Shaping a minibinder against a bacterial mobilization protein

One arginine stood out at this site: it projected from a target helix, and the starting binder surrounded it with acidic side chains. The target was a mobilization protein from an uncultured bacterium, and the binder was an 87-residue miniprotein that approached it with two helices and the edge of a sheet. All the structures and binding effects described here were predicted by computer, and none was measured in a laboratory.

The target sequence: MERKSSINIRQGESYFFWHNSRESSTVNSIFDASKNEVDRSAKKAIELYNAELQKRAEAYTKRTGQKLQKKVIKHLSAVINLGDRHTLQDVRKIADFLEQTLDTKIVQIAVHKDEGHVDENGVKHINYHAHLEFLGLDSKGYSIRRKLNRKYLQNLQTQVAKILGMRRGEKGSKKKRIEAHTYKKIARRIEIEKKEKKKH

The starting binder: MEPAYSVEIEETDGGRRRTYSFETDDEAELDAFMDAFADVLEELDEAGSDDRSYRMRYRGPDDSLTTEHRSLDEFKIEFLTFYASVR

Predicted complex (target, then binder):
Amino acid sequence: MERKSSINIRQGESYFFWHNSRESSTVNSIFDASKNEVDRSAKKAIELYNAELQKRAEAYTKRTGQKLQKKVIKHLSAVINLGDRHTLQDVRKIADFLEQTLDTKIVQIAVHKDEGHVDENGVKHINYHAHLEFLGLDSKGYSIRRKLNRKYLQNLQTQVAKILGMRRGEKGSKKKRIEAHTYKKIARRIEIEKKEKKKH
Amino acid sequence: MEPAYSVEIEETDGGRRRTYSFETDDEAELDAFMDAFADVLEELDEAGSDDRSYRMRYRGPDDSLTTEHRSLDEFKIEFLTFYASVR
């Protein structure tokens, strides 16, 4: 019953804009969607995304003299679990934190209250969550994925919990040394792979 | 009798496949393995471009996660944010 906050980030996909606004078929939407919130339609979000992407890609080319590589992650997506009383304004605070710390632009925010399941006793269990869609390049055209390191992500989890007034996911784990040969196998493999790459 | 935690990471490189598997009942051992693999991913990313793809299958007492096959860049983001979310 007690929900812990979390934010998870991955590469975004273009169909997310339509799913987030419920402007396309969404099989997971099994409850009343009237309490959902979205800051802008898929079309407006895509227009803003494309405009921001163009500016940041041009900044990359101005800085480097090269076209933006096709394989660069251009679109990032976050999913945030919420409590039942959270609103789009609560998520906007998280969006502002991401814009400030990553130099990104949030192009769509959605709060979903229409997903979940019904248990064997007929009780609804609603999965309250939010989506944030944002640029994978900063204002100077640097890749944002390179800013998403362990230290940043740990702090992000803490800040999201603080903003939402929720407990952070706390594992009671006390780190122990893994068996030395397992760690050595991983480390040795890295060294072999680095040598093989340098030869080619 | 299954261990409490199971992590399987599949790496595919030009048709070659390698699997890293780790199972434990101990959260601290799980954390140590996840940190070790995060070090691997960060070192590979620092070394430059990588044509490999990765997939993780994780099972714990209260959660599970299976990712799609992802490039190193994409997988690193998913791996690190998932790890941060369960700590």

That arginine was the target's Arg150, in a site rich in positive charge. Each mutant was built on the best design so far, the incumbent, and compared with it. Mutations always refer to the binder.

The first mutant, A28K/R70N, had a much lower predicted affinity. Ala28, in the binder's first helix, had rested against the target's Lys176, while Arg70, in a binder loop, lay near the target's Arg10. The mutant could not be docked reliably. A new lysine beside Lys176 may have been repelled, though Asn70 could also have been responsible.

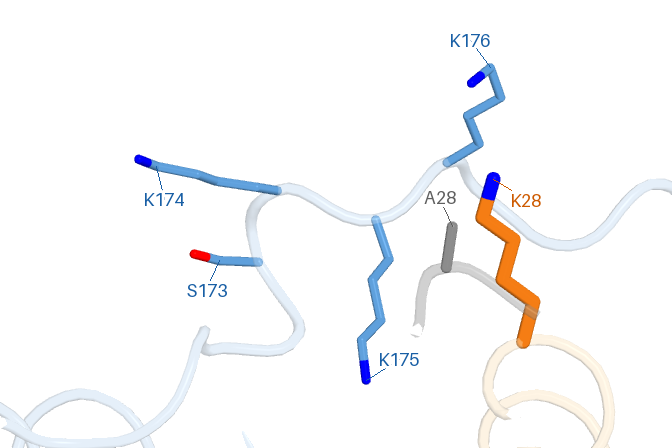
A28K beside the target's Ser173, Lys175 and Lys176, with the old side chain in gray, the new one in orange and target residues in blue. In every panel, a dashed line is a polar contact in that particular model; a bond that most other predictions lack is treated as absent in the text.

A32K/R70Y was also predicted to impair binding severely. Ala32, a turn further along the helix, had only grazed the target's Lys176 and Ile178, and again no dependable complex emerged. Both mutants had added a lysine near Lys176 and removed the binder's Arg70, so the two explanations could not be separated.

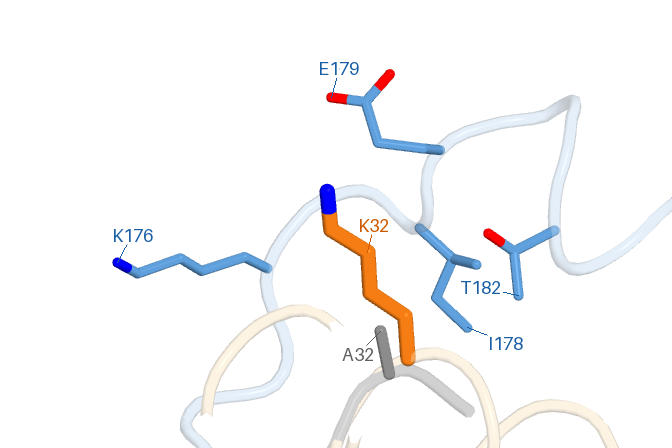
A32K with the target's Lys176, Ile178, Glu179 and Thr182.

For E42D/A84F, the predicted effect was strongly positive. The shorter Asp42, in the first helix, kept the salt bridge to the target's Arg150. In the second helix, Ala84 had touched the target's Leu153 and Gln154; Phe84 kept those contacts and a backbone hydrogen bond to Arg168, and reached Arg150 as well. The binder's Leu80 also gained contact with Leu153, while its Asp35 lost a salt bridge to Arg150. A ring covering leucine and the aliphatic stem of arginine was a plausible source of the gain, although neither mutation was tested alone. This became the incumbent.

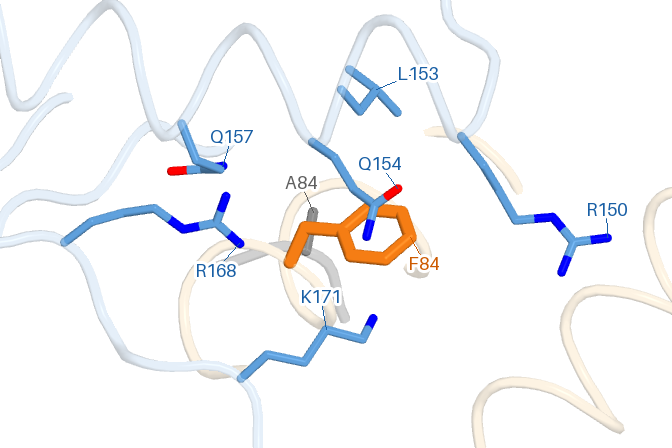
A84F among the target's Arg150, Leu153, Gln154 and Arg168.

D39E/R87A was far inferior by the score. In the first helix, Asp39 had formed a salt bridge with the target's Arg150, whereas the longer glutamate hydrogen-bonded to Tyr183. At the binder's C-terminus, Arg87 had made a backbone hydrogen bond with the target's Lys171, whereas alanine lay against Lys4. The whole binder shifted, and new salt bridges to the target's Lys171 and Lys176 apparently did not compensate.

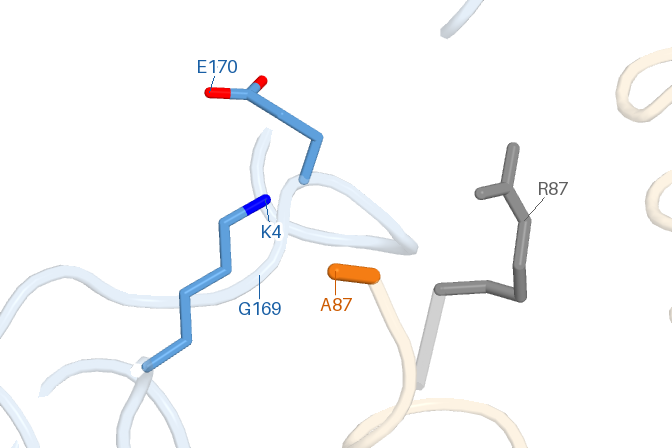
R87A near the target's Lys4, Gly169 and Glu170, with the old binder laid onto the new pose.

With Y83A alone, predicted affinity fell sharply. Neither residue at this second-helix position touched the target consistently, so direct contacts did not explain the result. The binder's Leu80 and Ala38 did stop packing against the target's Arg150, suggesting that the tyrosine had supported the binding surface from behind.

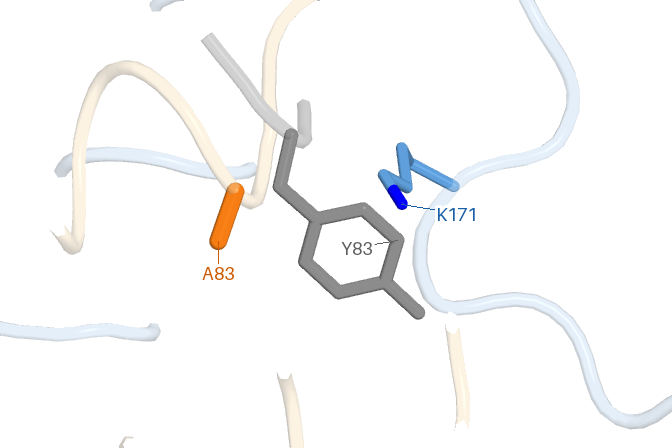
Y83A with the target's Lys171.

T81G/R87K had a large negative predicted effect. From the second helix, Thr81 had nestled against the target's Asn8, Ile9 and Leu153 and hydrogen-bonded to the backbone of Ile9. The mutant had no trustworthy placement. Glycine lacks the hydroxyl and tends to loosen helices, either of which could have mattered, but the terminal lysine was not cleared of blame.

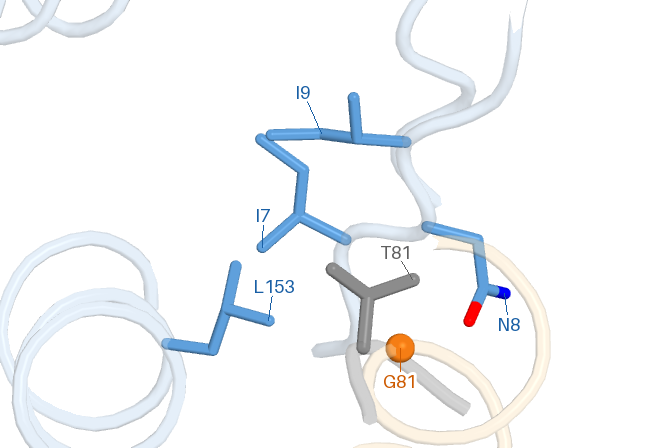
T81G facing the target's Ile7, Asn8, Ile9 and Leu153.

Predicted affinity was much lower for Y20F/R87H too. Tyr20, on the binder's second strand, had packed against the target's Ile186 and hydrogen-bonded to Arg189; phenylalanine held no lasting contact. His87 still bonded through its backbone to the target's Lys171, and added Glu170. That pointed toward the missing tyrosine hydroxyl, without proving it.

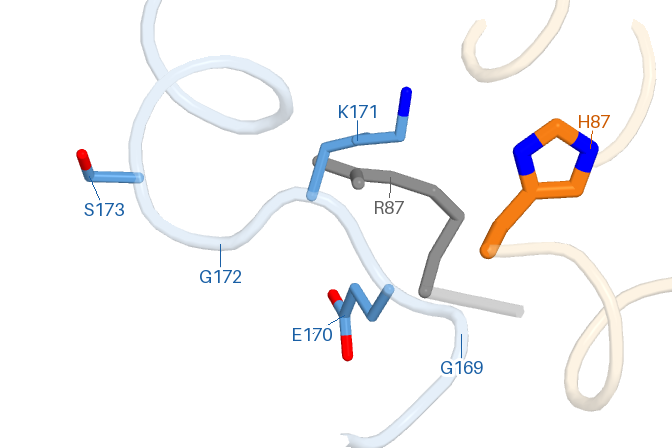
R87H alongside the target's loop from Gly169 to Ser173.

D42Q/E78F was predicted to impair binding greatly. Glutamine removed the charge with which Asp42 had paired with the target's Arg150, and phenylalanine replaced a second-helix glutamate lying against the target's Arg10. No convincing complex was found. Losing acids opposite arginines seemed a likely cause, with the share of each unknown.

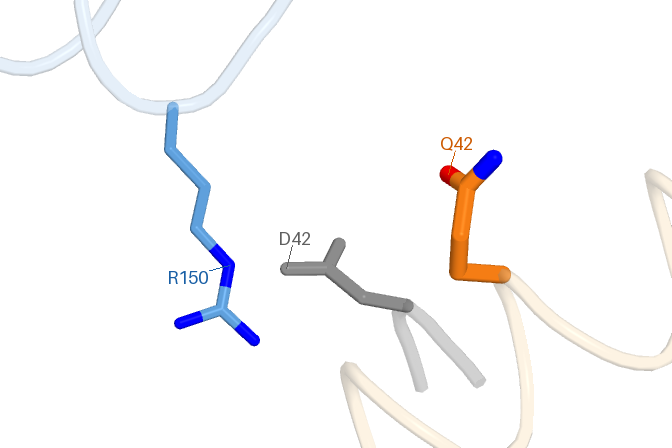
D42Q opposite the target's Arg150.

The single mutation L44F scored far below the incumbent. Leu44, in the first helix, had only brushed the target's Glu193, yet with phenylalanine the binder could not be placed with confidence. So light a contact explained little; the rigid ring may have disturbed the binder's own packing.

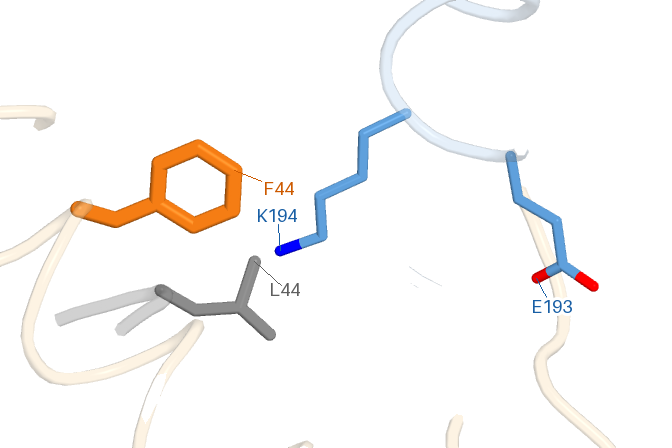
L44F near the target's Glu193 and Lys194.

For D73E/F84Y, predicted affinity was lower. Asp73, early in the second helix, had both packed against the target's Arg145 and formed a salt bridge with it; glutamate kept only the packing. Tyr84 covered the same target residues as phenylalanine but lost the backbone bond to Arg168. Either the longer acid or a hydroxyl added to a partly greasy patch might have cost something.

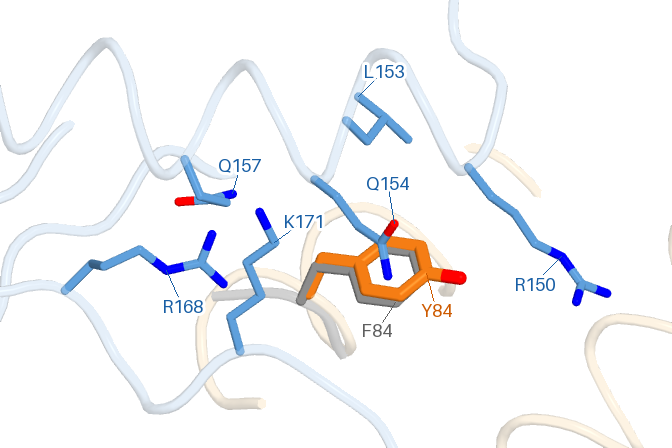
F84Y among the target's Arg150, Leu153, Gln154 and Arg168.

The predicted effect of E11D/A28M was strongly negative. Glu11, on the binder's first strand, had reached the target's Arg189 in a salt bridge, and aspartate may have been too short. Methionine put bulk where Ala28 had met the target's Lys176, so size could have mattered for both this and the earlier lysine. With no reliable model of the complex, these remained guesses.

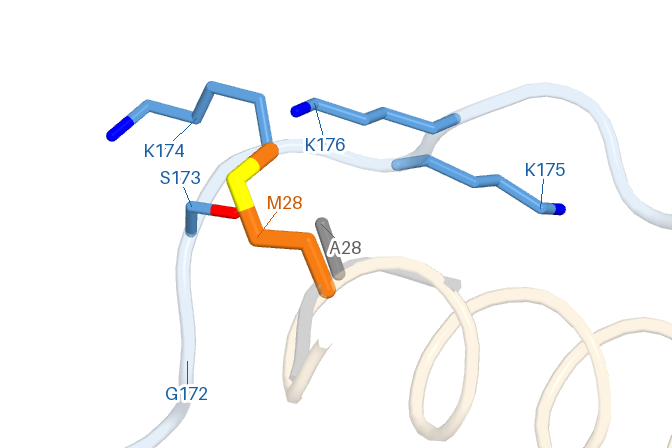
A28M by the target's Gly172 to Lys176, with the mutant laid onto the earlier design's pose.

T81S was predicted to improve binding. Serine kept the hydrogen bond to the backbone of the target's Ile9 and the packing on Asn8 and Ile9, while contacts with Leu153 and Gln157 dropped away in this model, as did the binder's contacts with Lys176. The contacts offered no obvious gain. Taken with the glycine mutant, the result suggested that the hydroxyl was useful and the methyl dispensable, perhaps because serine sits more comfortably in a helix. This became the incumbent.

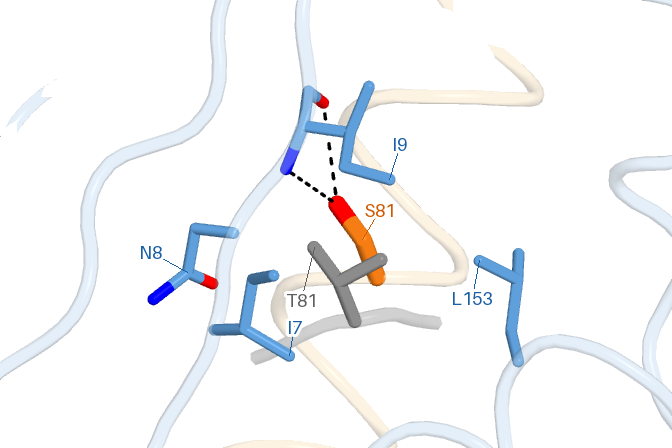
T81S facing the target's Ile7, Asn8, Ile9 and Leu153.

R16E/V40Y had a higher predicted affinity. Position 16, on the second strand, made no persistent target contact with either residue. In the first helix, Val40 had touched the target's Ile190, and tyrosine extended across Arg189 too, although the binder's Arg18 lost its salt bridge to Glu193. Broader packing could have helped, as could a more negative binder facing a basic target. Both mutations were carried forward in the new incumbent.

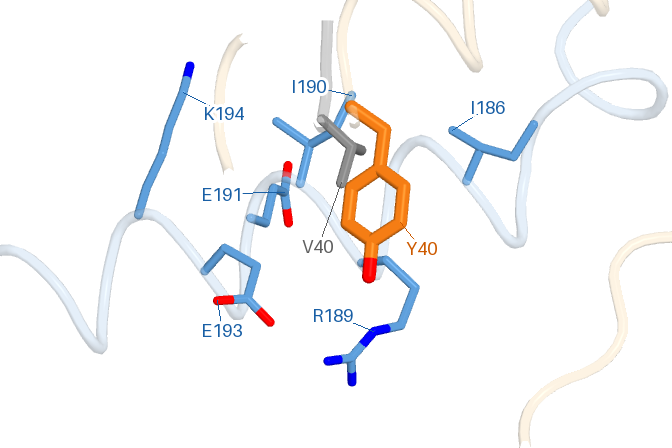
V40Y against the target's Ile186, Arg189, Ile190 and Glu193.

E43F/L80F came out far inferior by the score. Glu43, in the first helix, had packed on the target's Lys194 and paired with Lys197; phenylalanine lay against Glu193 and Lys194 with no salt bridge. Phe80, in the second helix, kept the leucine's contact with the target's Arg150 but lost Leu153. The rings seemed to have displaced better-matched side chains.

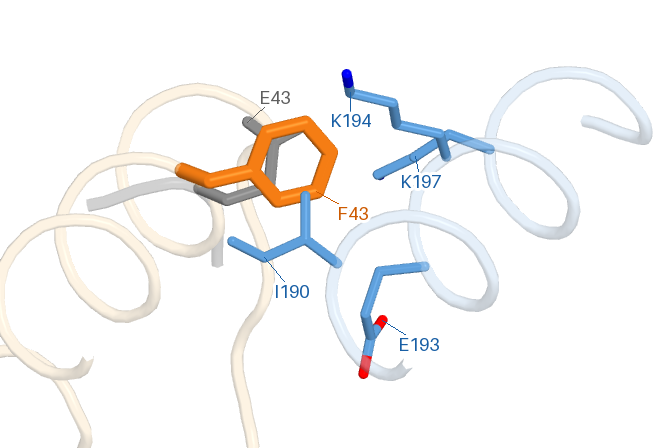
E43F with the target's Ile190, Glu193, Lys194 and Lys197.

D45E/E74A left predicted affinity essentially unchanged. Asp45, in the first helix, had bridged the target's Arg145 and Arg146, and glutamate held only Arg145. Ala74, in the second helix, still touched the target's Gln11 but gave up the hydrogen bond to it and the contact with the target's Ile73. Those interactions appeared to be expendable, and the incumbent stayed.

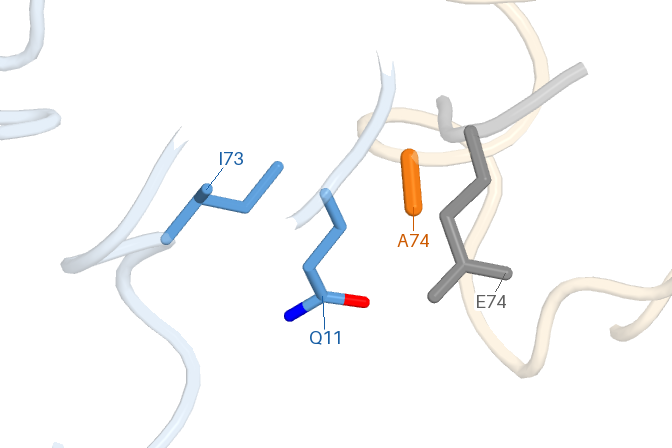
E74A beside the target's Gln11 and Ile73.

The predicted effect of A36M/F37W was about neutral. In the first helix, Met36 extended the alanine's contact with the target's Tyr183 to Ile186 and Ala187, while Trp37 lay on Ile186 as phenylalanine had. There was evidently room, but filling it earned nothing, and the mutations were not kept.

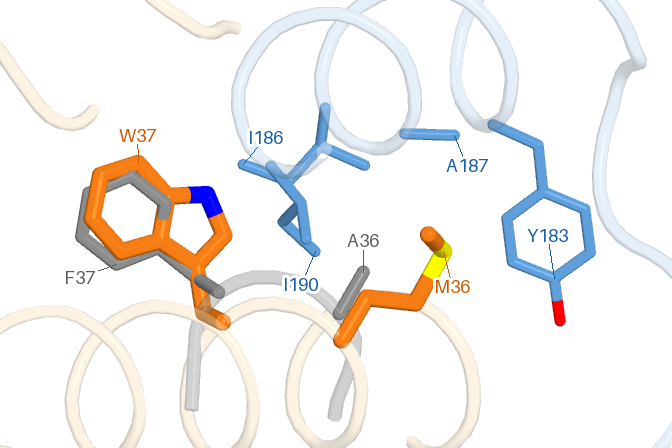
A36M and F37W against the target's Tyr183, Ile186, Ala187 and Ile190.

With D39T/E78L, predicted affinity dropped steeply. Thr39 traded the salt bridge to the target's Arg150 for a hydrogen bond and touched Ile190, while Leu78 lay on the target's Arg10 as glutamate had, without the charge. The binder's Asp35 picked up a bridge to Arg150, apparently no substitute. As with D39E, losing the bridge from position 39 accompanied a large decline, though again alongside another mutation.

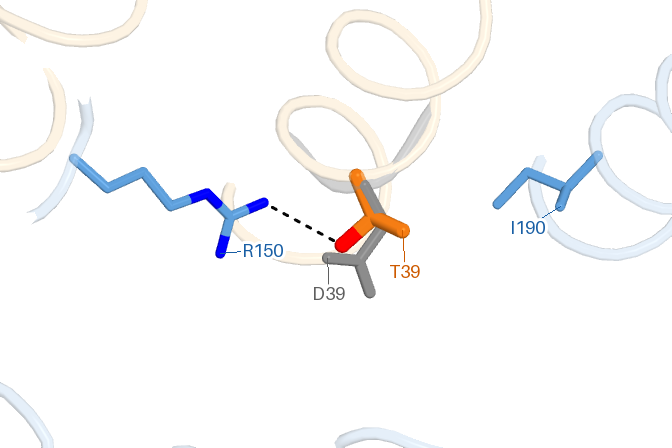
D39T with the target's Arg150 and Ile190.

I77L/R87Q was predicted to impair binding. Leu77, in the second helix, kept the isoleucine's contacts with the target's Ile9, Arg145 and Leu148 and added Arg10. Gln87 lost the backbone bond that Arg87 now made with the target's Gly172. Nearby, the binder's Leu80 left Leu153 and its Asp45 left Arg145, while its Asp73 gained bonds to Arg145 and Arg146. Either mutation might have unsettled the fit.

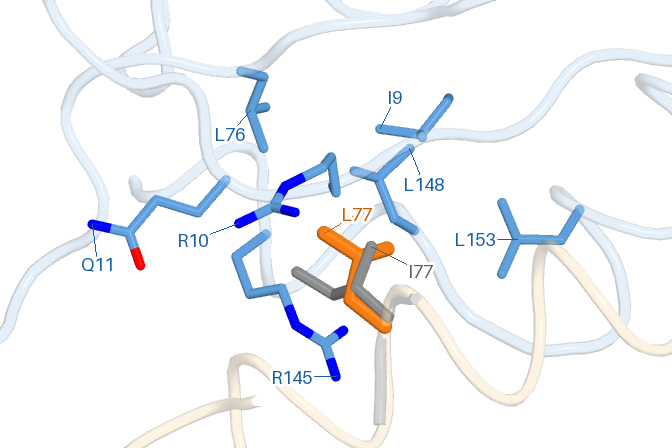
I77L among the target's Ile9, Arg10, Arg145 and Leu148.

The best design overall therefore carried R16E/V40Y/E42D/T81S/A84F. It had a confidently modelled interface and a far higher predicted affinity than the start.

Its sequence: MEPAYSVEIEETDGGERRTYSFETDDEAELDAFMDAFADYLDELDEAGSDDRSYRMRYRGPDDSLTTEHRSLDEFKIEFLSFYFSVR

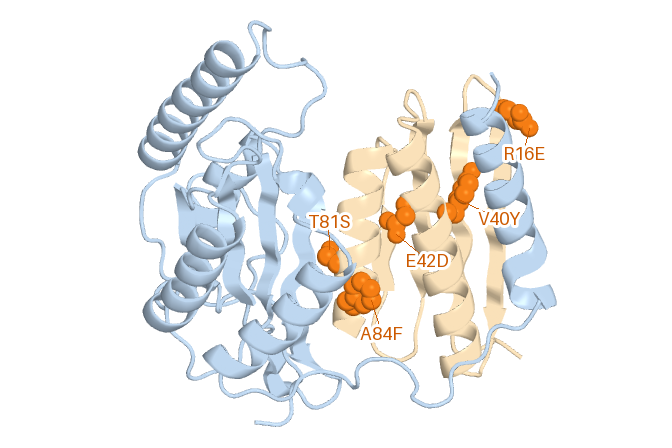
The final complex, with the target in pale blue, the binder in pale orange and side chains that differ from the start as orange spheres.

The predictions favored a binder that met this target's arginines and lysines with acids and covered the nonpolar patches between them. On the binder, that meant aspartates at 39 and 42 for the target's Arg150, Asp73 and an acid at 45 for Arg145, Glu43 for Lys197, and Glu78 beside Arg10. Packing came from the binder's Ile77, Leu80 and Phe84 over the target's Ile9, Leu148, Leu153 and Arg150, and from its Tyr20 and Tyr40 along the helix bearing Ile186, Arg189 and Ile190. Binder position 81 did best with a small hydroxyl side chain bonded to the target's Ile9 backbone.

The clearest things to avoid, each tested alone, were stripping the binder's Tyr83 to alanine and enlarging its Leu44 to phenylalanine, even though both had little target contact. More tentatively, since the mutations came in pairs, the predictions argued against adding lysine near the target's Lys176, neutralizing the acids facing Arg150 and Arg10, and replacing the binder's terminal Arg87.